Designing a minibinder for the molybdopterin synthase sulfur carrier subunit

The target is the bacterial molybdopterin synthase sulfur carrier subunit.

Target sequence: MAEIWIPPKLQQLTGGNQQVQVEGTTVRRLINHLEAQFPGIKEYLIDEVEDDLIPGIAVIIDGEVSQLGMLEKVSENAEVHFLPAIGGGCLGQL

Starting binder sequence: LRPPREMLAFFEAARDNPEGFSVEERIAALREARDNFVDDETDRENAEHTGERVEALAAGDDEARLARAIQKAILLLISILRRKLAQ

Predicted starting complex, target first:
């Protein structure tokens, strides 16, 4: 399983949990399994029309910003963070 | 059938200069790479999903969304081919 770190504003959807263990070999699968466990969380992460992460959301895997976003492969026991946009360094927007 | 190194060079060129390649050329190359050089099951799932989206958008009239979908598919195939060639 991967360890997903939940942004503070979304922790009410995960029952107050800061981190959640989720199965998945890609970021897309992790988000879909996260939605199955905590309904309502996917709409804060995915732009369904674009089939991509919502603009301004980055995914960090084992400390590195993903270039492939939802398509990125995830290793067993990876540490995954969802954070606000990287460009300006404004992490408080989520 | 192009060798993986030539496919990678094509995708890198198309990534950097999409206006130098037709939509049809890029879609055909994406199909060829997906069908012949994607061995890993996770990579195949990603390639199939992105390929289906490209095909669906190509049948419509949203050119901007199609261009973005093609670019994402190209980035995926570059990643796959680089890993294959690094073996």
């Amino acid at each position: 399983m991967a360890e997903i770190w939940i942004p503070p504003k979304l922790q009410q959807l995960t029952g107050g949990n800061q981190q959640v263990q989720v199965e998945g070999t890609t970021v897309r699968r992790l988000i879909n399994h996260l939605e199955a466990q905590f309904p309502g969380i996917k709409e804060y992460l995915i732009d369904e029309v674009e089939d991509d992460l919502i603009p301004g959301i980055a995914v960090i895997i084992d400390g590195e910003v993903s270039q492939l976003g939802m398509l990125e492969k995830v290793s067993e026991n990876a540490e995954v963070h969802f954070l606000p946009a990287i460009g300006g360094g404004c992490l408080g927007q989520l | 059938l192009r060798p993986p190194r030539e496919m990678l060079a094509f995708f890198e060129a198309a990534r950097d200069n999409p206006e130098g390649f037709s939509v049809e050329e890029r879609i055909a190359a994406l199909r060829e790479a997906r069908d012949n050089f994607v061995d890993d099951e996770t990579d195949r799932e990603n390639a199939e999903h992105t390929g289906e989206r490209v095909e669906a958008l190509a049948a419509g009239d949203d050119e901007a969304r199609l261009a973005r979908a093609i670019q994402k598919a190209i980035l995926l195939l570059i990643s796959i081919l680089r890993r294959k060639l690094a073996q």

All structures and binding effects described here are predicted by computation, and none comes from an experiment.

What does isoleucine in place of Arg53, on the binder's third helix, do? It is predicted to weaken binding greatly. The arginine hydrogen-bonds to the backbone of target Val49 and Glu50 and rests against Glu50 and Asp51. Isoleucine's short hydrocarbon side chain cannot make those bonds, which may be why no reliable bound arrangement emerges. The starting sequence remains the parent, the best design so far and the base for the next.

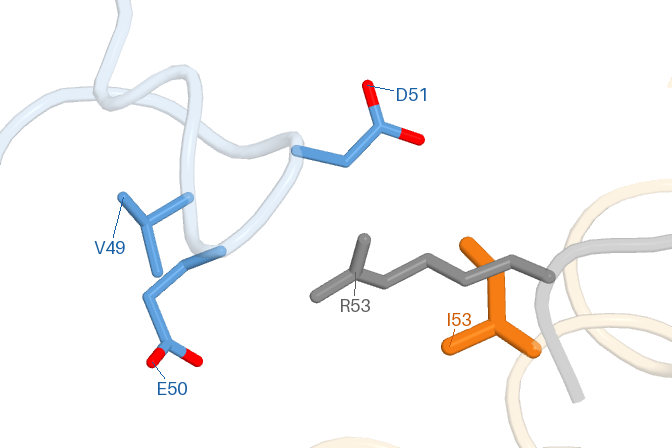
Isoleucine (orange) in place of binder Arg53 (gray), with target Val49, Glu50 and Asp51 in blue. Throughout, dashed lines are the polar contacts of just the one model drawn; the discussion ignores those that don't recur across predictions.

How does the binder fare with glutamate in place of Asp40 and alanine in place of Thr50? It is a poorer predicted binder. In the parent, the loop residue Asp40 forms a salt bridge with target Lys73, while Thr50 touches target Leu71. This design cannot be placed on the target with confidence, and either substitution could be responsible.

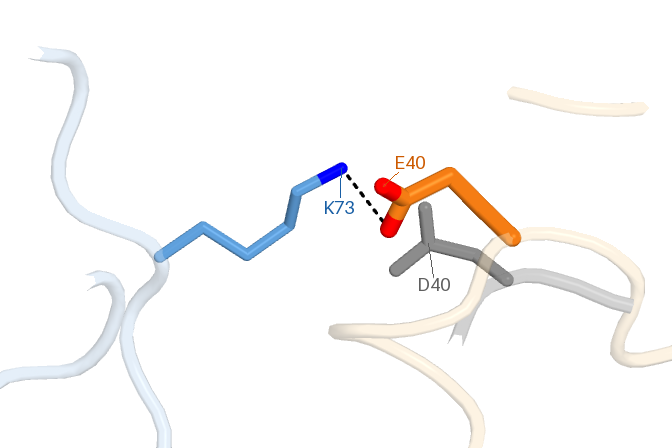
Glutamate in place of binder Asp40, with target Lys73.

What about tyrosine in place of Glu45, on the third helix? This design is predicted to bind worse. A salt bridge to target Arg29 gives way to a ring lying against target Arg28 and Arg29. Binder Glu41 picks up a bridge to Arg29, while binder Lys72 loses its hydrogen bond to the backbone of target Asp51. An acid at position 45 seems to suit this positive patch better.

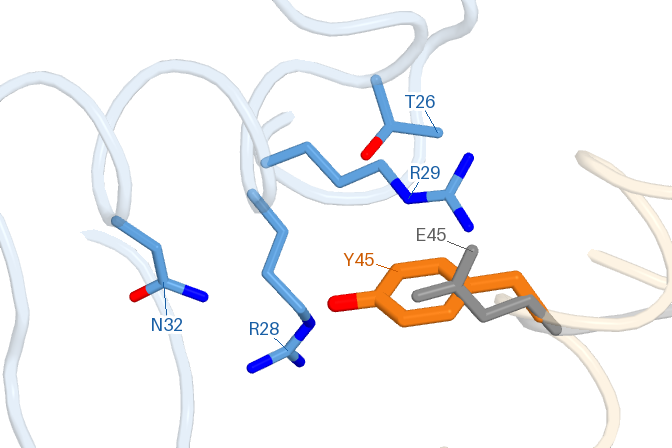
Tyrosine in place of binder Glu45, with target Thr26, Arg28, Arg29 and Asn32.

What happens with asparagine in place of Asp40? The substitution is predicted to be damaging. Asparagine is about the size of aspartate but lacks the charge for a salt bridge to target Lys73. That is a plausible cause, although the modelled complex is too uncertain to show new contacts.

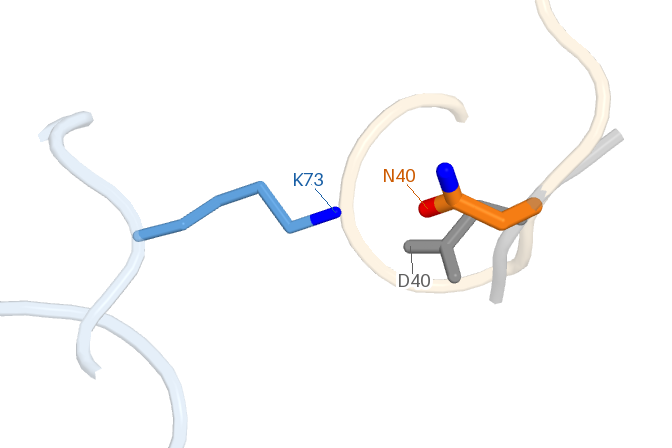
Asparagine in place of binder Asp40, with target Lys73.

Does asparagine in place of Leu1, at the binder's amino terminus, make a difference? It is predicted to strengthen binding, and this design becomes the parent. Neither residue makes lasting contact with the target, so the contacts do not explain the gain.

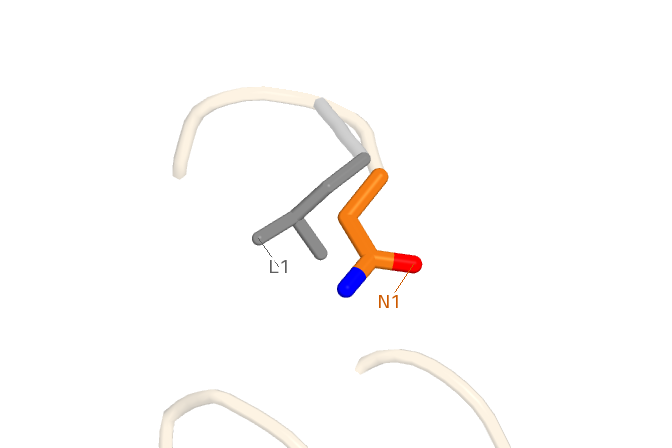
Asparagine in place of binder Leu1, with no target residue close enough to show.

What comes of leucine in place of Arg65, on the fourth helix? The design is expected to be a stronger binder, and it is the new parent. Arginine forms a salt bridge with target Glu50, whereas leucine simply leans against that residue. Binder Arg53 also loses its contacts with Glu50. Exposed salt bridges often yield little because water competes for both partners, so a compact, helix-friendly side chain may serve better here.

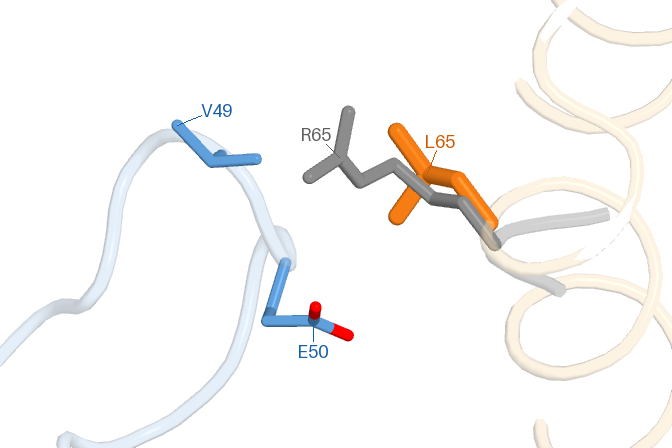
Leucine in place of binder Arg65, with target Val49 and Glu50.

How do tyrosine in place of Lys72 and methionine in place of Ser79 work together on the same helix? They are predicted to be severely damaging. In the parent, Lys72 forms salt bridges with target Glu50 and Asp52 and hydrogen-bonds to the Glu50 backbone, while Ser79 only grazes target Leu68. The new design has no dependable placement. Losing a positive charge beside the target's acidic loop is a likely cause, but the two effects cannot be separated.

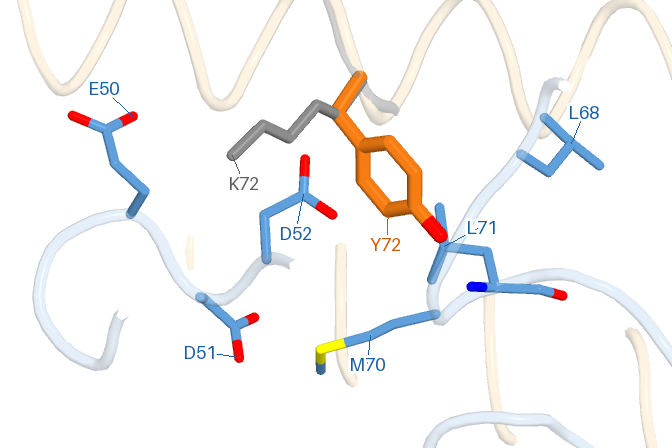
Tyrosine in place of binder Lys72, overlaid on the parent's pose, with target residues including Glu50, Asp51 and Asp52.

What follows from leucine in place of Met7 and serine in place of Ala73? The pair is predicted to be advantageous, and both pass into the parent. These positions, on the first and fourth helices, have no persistent target contact before or after. An effect on the binder's own fold is possible, but the contacts offer no explanation.

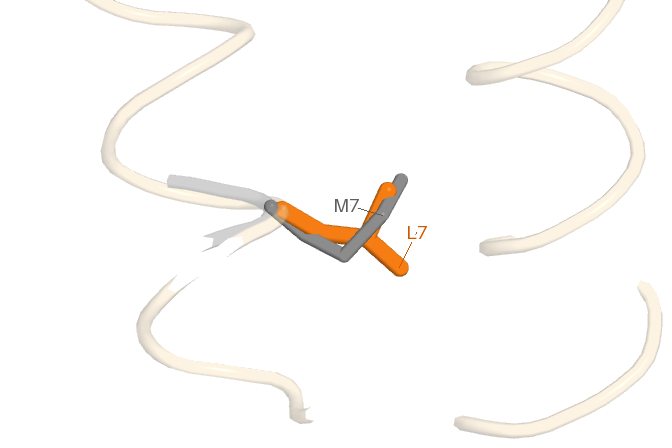
Leucine in place of binder Met7, with no target residue nearby.

What if the binder has arginine in place of Leu65 and alanine in place of Ser73? With these two reversions it is predicted to bind far worse. Arginine regains its salt bridge to target Glu50 at the expense of leucine's packing against Val49 and Glu50, and position 73 still has no stable contact. Binder Arg53 now touches Glu50, but binder Thr42 and Leu76 lose their packing against target Thr25 and Leu71, respectively, suggesting a looser fit overall.

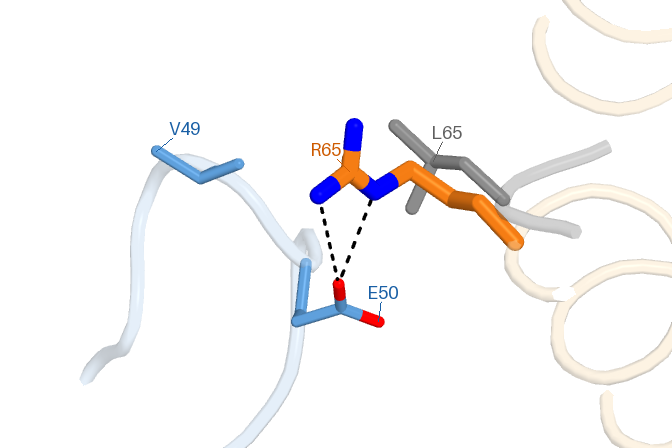
Arginine in place of binder Leu65, with target Val49 and Glu50.

How about serine in place of Ala67, on the fourth helix? It is predicted to be tolerated, with binding about the same. Neither side chain steadily engages the target, and the parent keeps its alanine.

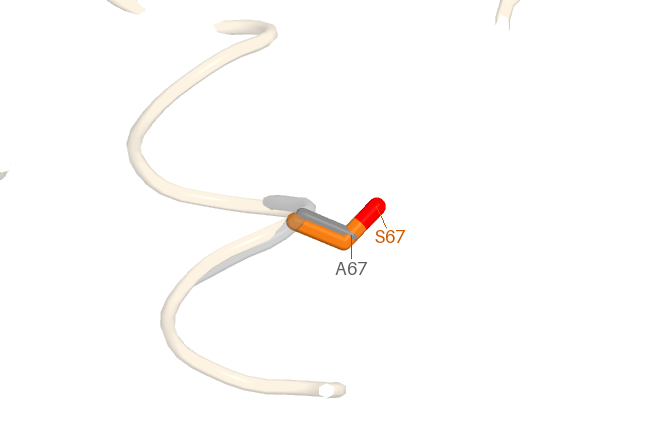
Serine in place of binder Ala67, with no target residue in range.

What is the effect of threonine in place of Arg53? The result is a much poorer predicted binder. The parent's arginine hydrogen-bonds to the backbone of target Val49 and lies against Asp51, while the threonine design finds no convincing bound position. Threonine can form hydrogen bonds too, so its shorter reach or missing charge may be the problem.

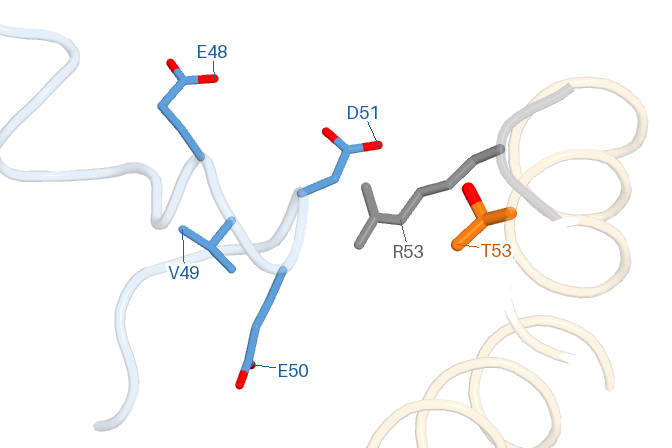
Threonine in place of binder Arg53, with target Glu48, Val49, Glu50 and Asp51.

Does glutamate in place of Asp39 change anything? Predicted binding is essentially unchanged, so the parent stays. Neither acid in this binder loop holds a contact with the target. Binder His49 gains a hydrogen bond to target Arg28, without evident benefit.

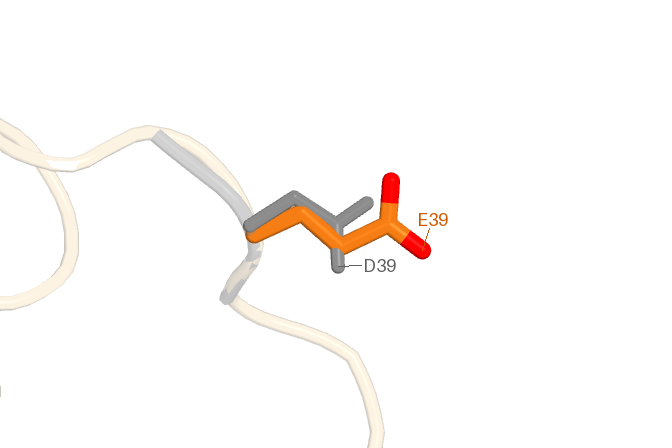
Glutamate in place of binder Asp39, with no target residue near enough to draw.

What do proline in place of Val23 and arginine in place of Leu65 do together? They are predicted to weaken binding. Position 23, on the second helix, makes no regular target contact either way. Arg65 again trades packing against target Val49 and Glu50 for a salt bridge to Glu50. Proline can disturb a helix, but this design alone cannot divide the blame.

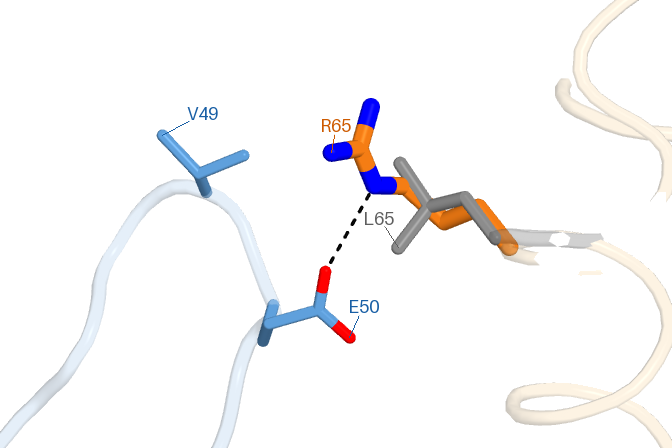
Arginine in place of binder Leu65, beside target Val49 and Glu50.

How does the binder respond to tyrosine in place of Arg53 and tryptophan in place of Leu65? It is expected to be a far weaker binder. Both parent residues contact the target loop from Val49 to Asp51, and with the two rings no trustworthy complex is modelled. Crowding is possible, though the other substitutions at position 53 suggest that losing arginine could be enough.

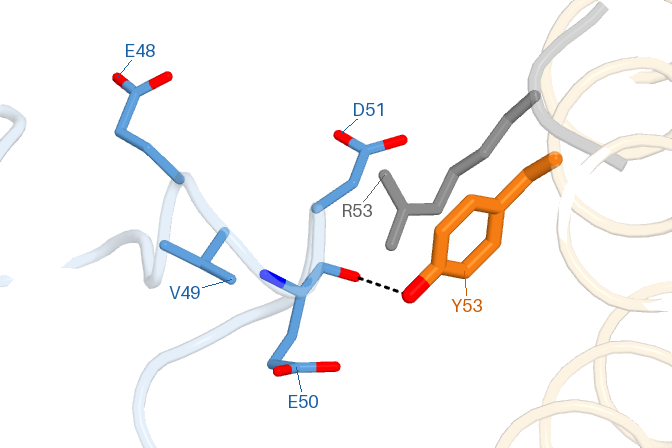
Tyrosine in place of binder Arg53, with target Glu48, Val49, Glu50 and Asp51.

What about lysine in place of Leu65 with glycine in place of Arg83? This design is predicted to bind much worse. Lysine only brushes target Val49 and Glu50, where leucine sits against both. Glycine removes a positive charge near target Lys73, which ought to ease repulsion, but it may also destabilize the fourth helix. Binder Asn46 and Arg53 gain contacts with target Arg28 and Glu50, respectively, while binder Thr42 loses its packing against target Thr25. Neither substitution is tested alone.

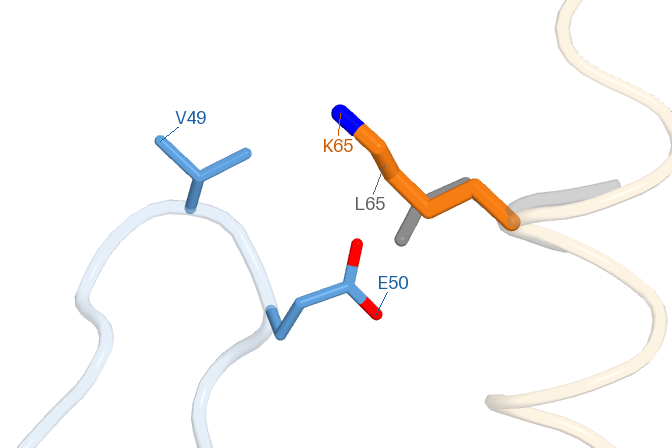
Lysine in place of binder Leu65, with target Val49 and Glu50.

What does arginine in place of Leu65 do by itself? It is predicted to be damaging. The salt bridge to target Glu50 returns, but leucine's packing goes, as does that of binder Thr42 on target Thr25 and binder Lys72 on target Asp52. This reversion could therefore account for the loss in the Pro23 design. The loss is milder than when Ser73 also reverts, which suggests that the serine contributes.

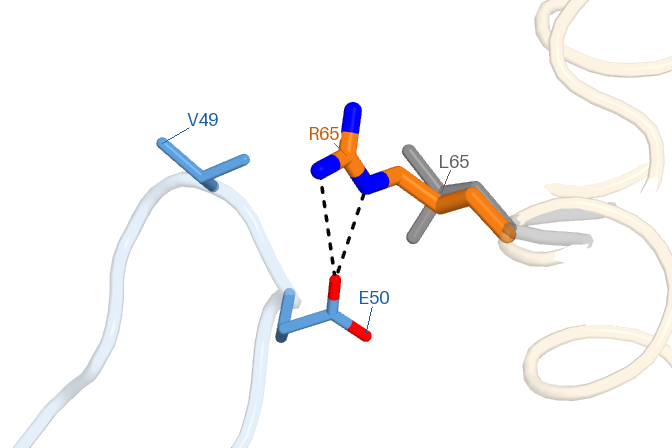
Arginine in place of binder Leu65, near target Val49 and Glu50.

How does asparagine in place of Asp40 fare in the current parent? It is again predicted to weaken binding. The salt bridge to target Lys73 dwindles to a glancing contact, and a new hydrogen bond from binder His49 to target Arg28 does not make up for it. The negative charge appears to matter in both backgrounds.

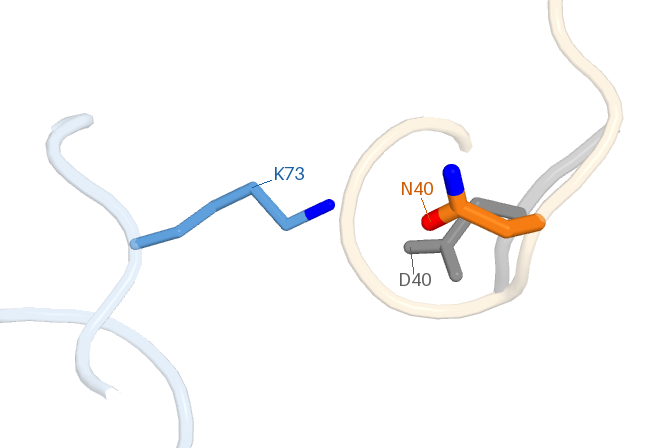
Asparagine in place of binder Asp40, beside target Lys73.

The best design overall has asparagine in place of Leu1, leucine in place of Met7, leucine in place of Arg65 and serine in place of Ala73. It is a far better predicted binder than the start, and its interface is modelled with confidence.

Final binder sequence: NRPPRELLAFFEAARDNPEGFSVEERIAALREARDNFVDDETDRENAEHTGERVEALAAGDDEALLARAIQKSILLLISILRRKLAQ

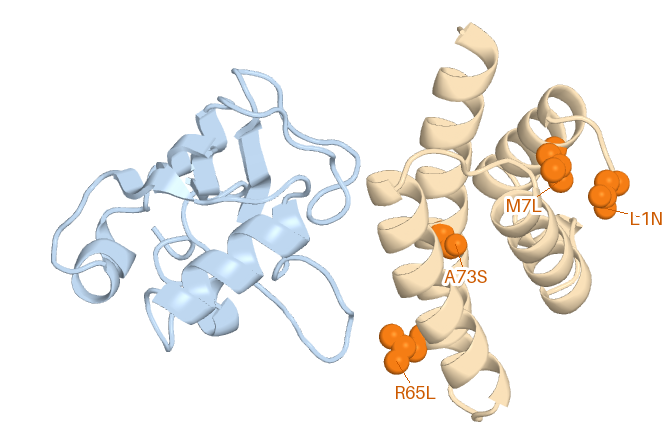
The whole final complex, with the target in pale blue, the binder in pale orange and the side chains that differ from the start as orange spheres.

The predictions favor a binder that meets the target's acidic loop with long, positive side chains. Binder Arg53 reaches the backbone of target Val49, Arg68 pairs with target Glu50, and Lys72 pairs with target Asp52. Position 65 is the exception, where leucine against target Val49 and Glu50 is preferred to another salt bridge. The target's basic residues call for acids, with binder Asp40 and Asp43 facing Lys73 and binder Glu45 facing Arg29.

Between these charged patches, binder Asn46, Thr50 and Leu76 gather around target Leu71, while binder Thr42 and His49 hydrogen-bond to target Thr25 and Asp51, respectively, though none of these positions is varied alone. Away from the interface, the predictions favor Asn1 and the pairing of Leu7 with Ser73 in the binder. They argue most strongly against replacing its Arg53, and also against neutralizing Asp40, putting tyrosine at position 45 or restoring arginine at position 65. Replacing Lys72 or putting glycine in the fourth helix also looks risky, though that evidence comes only from paired substitutions.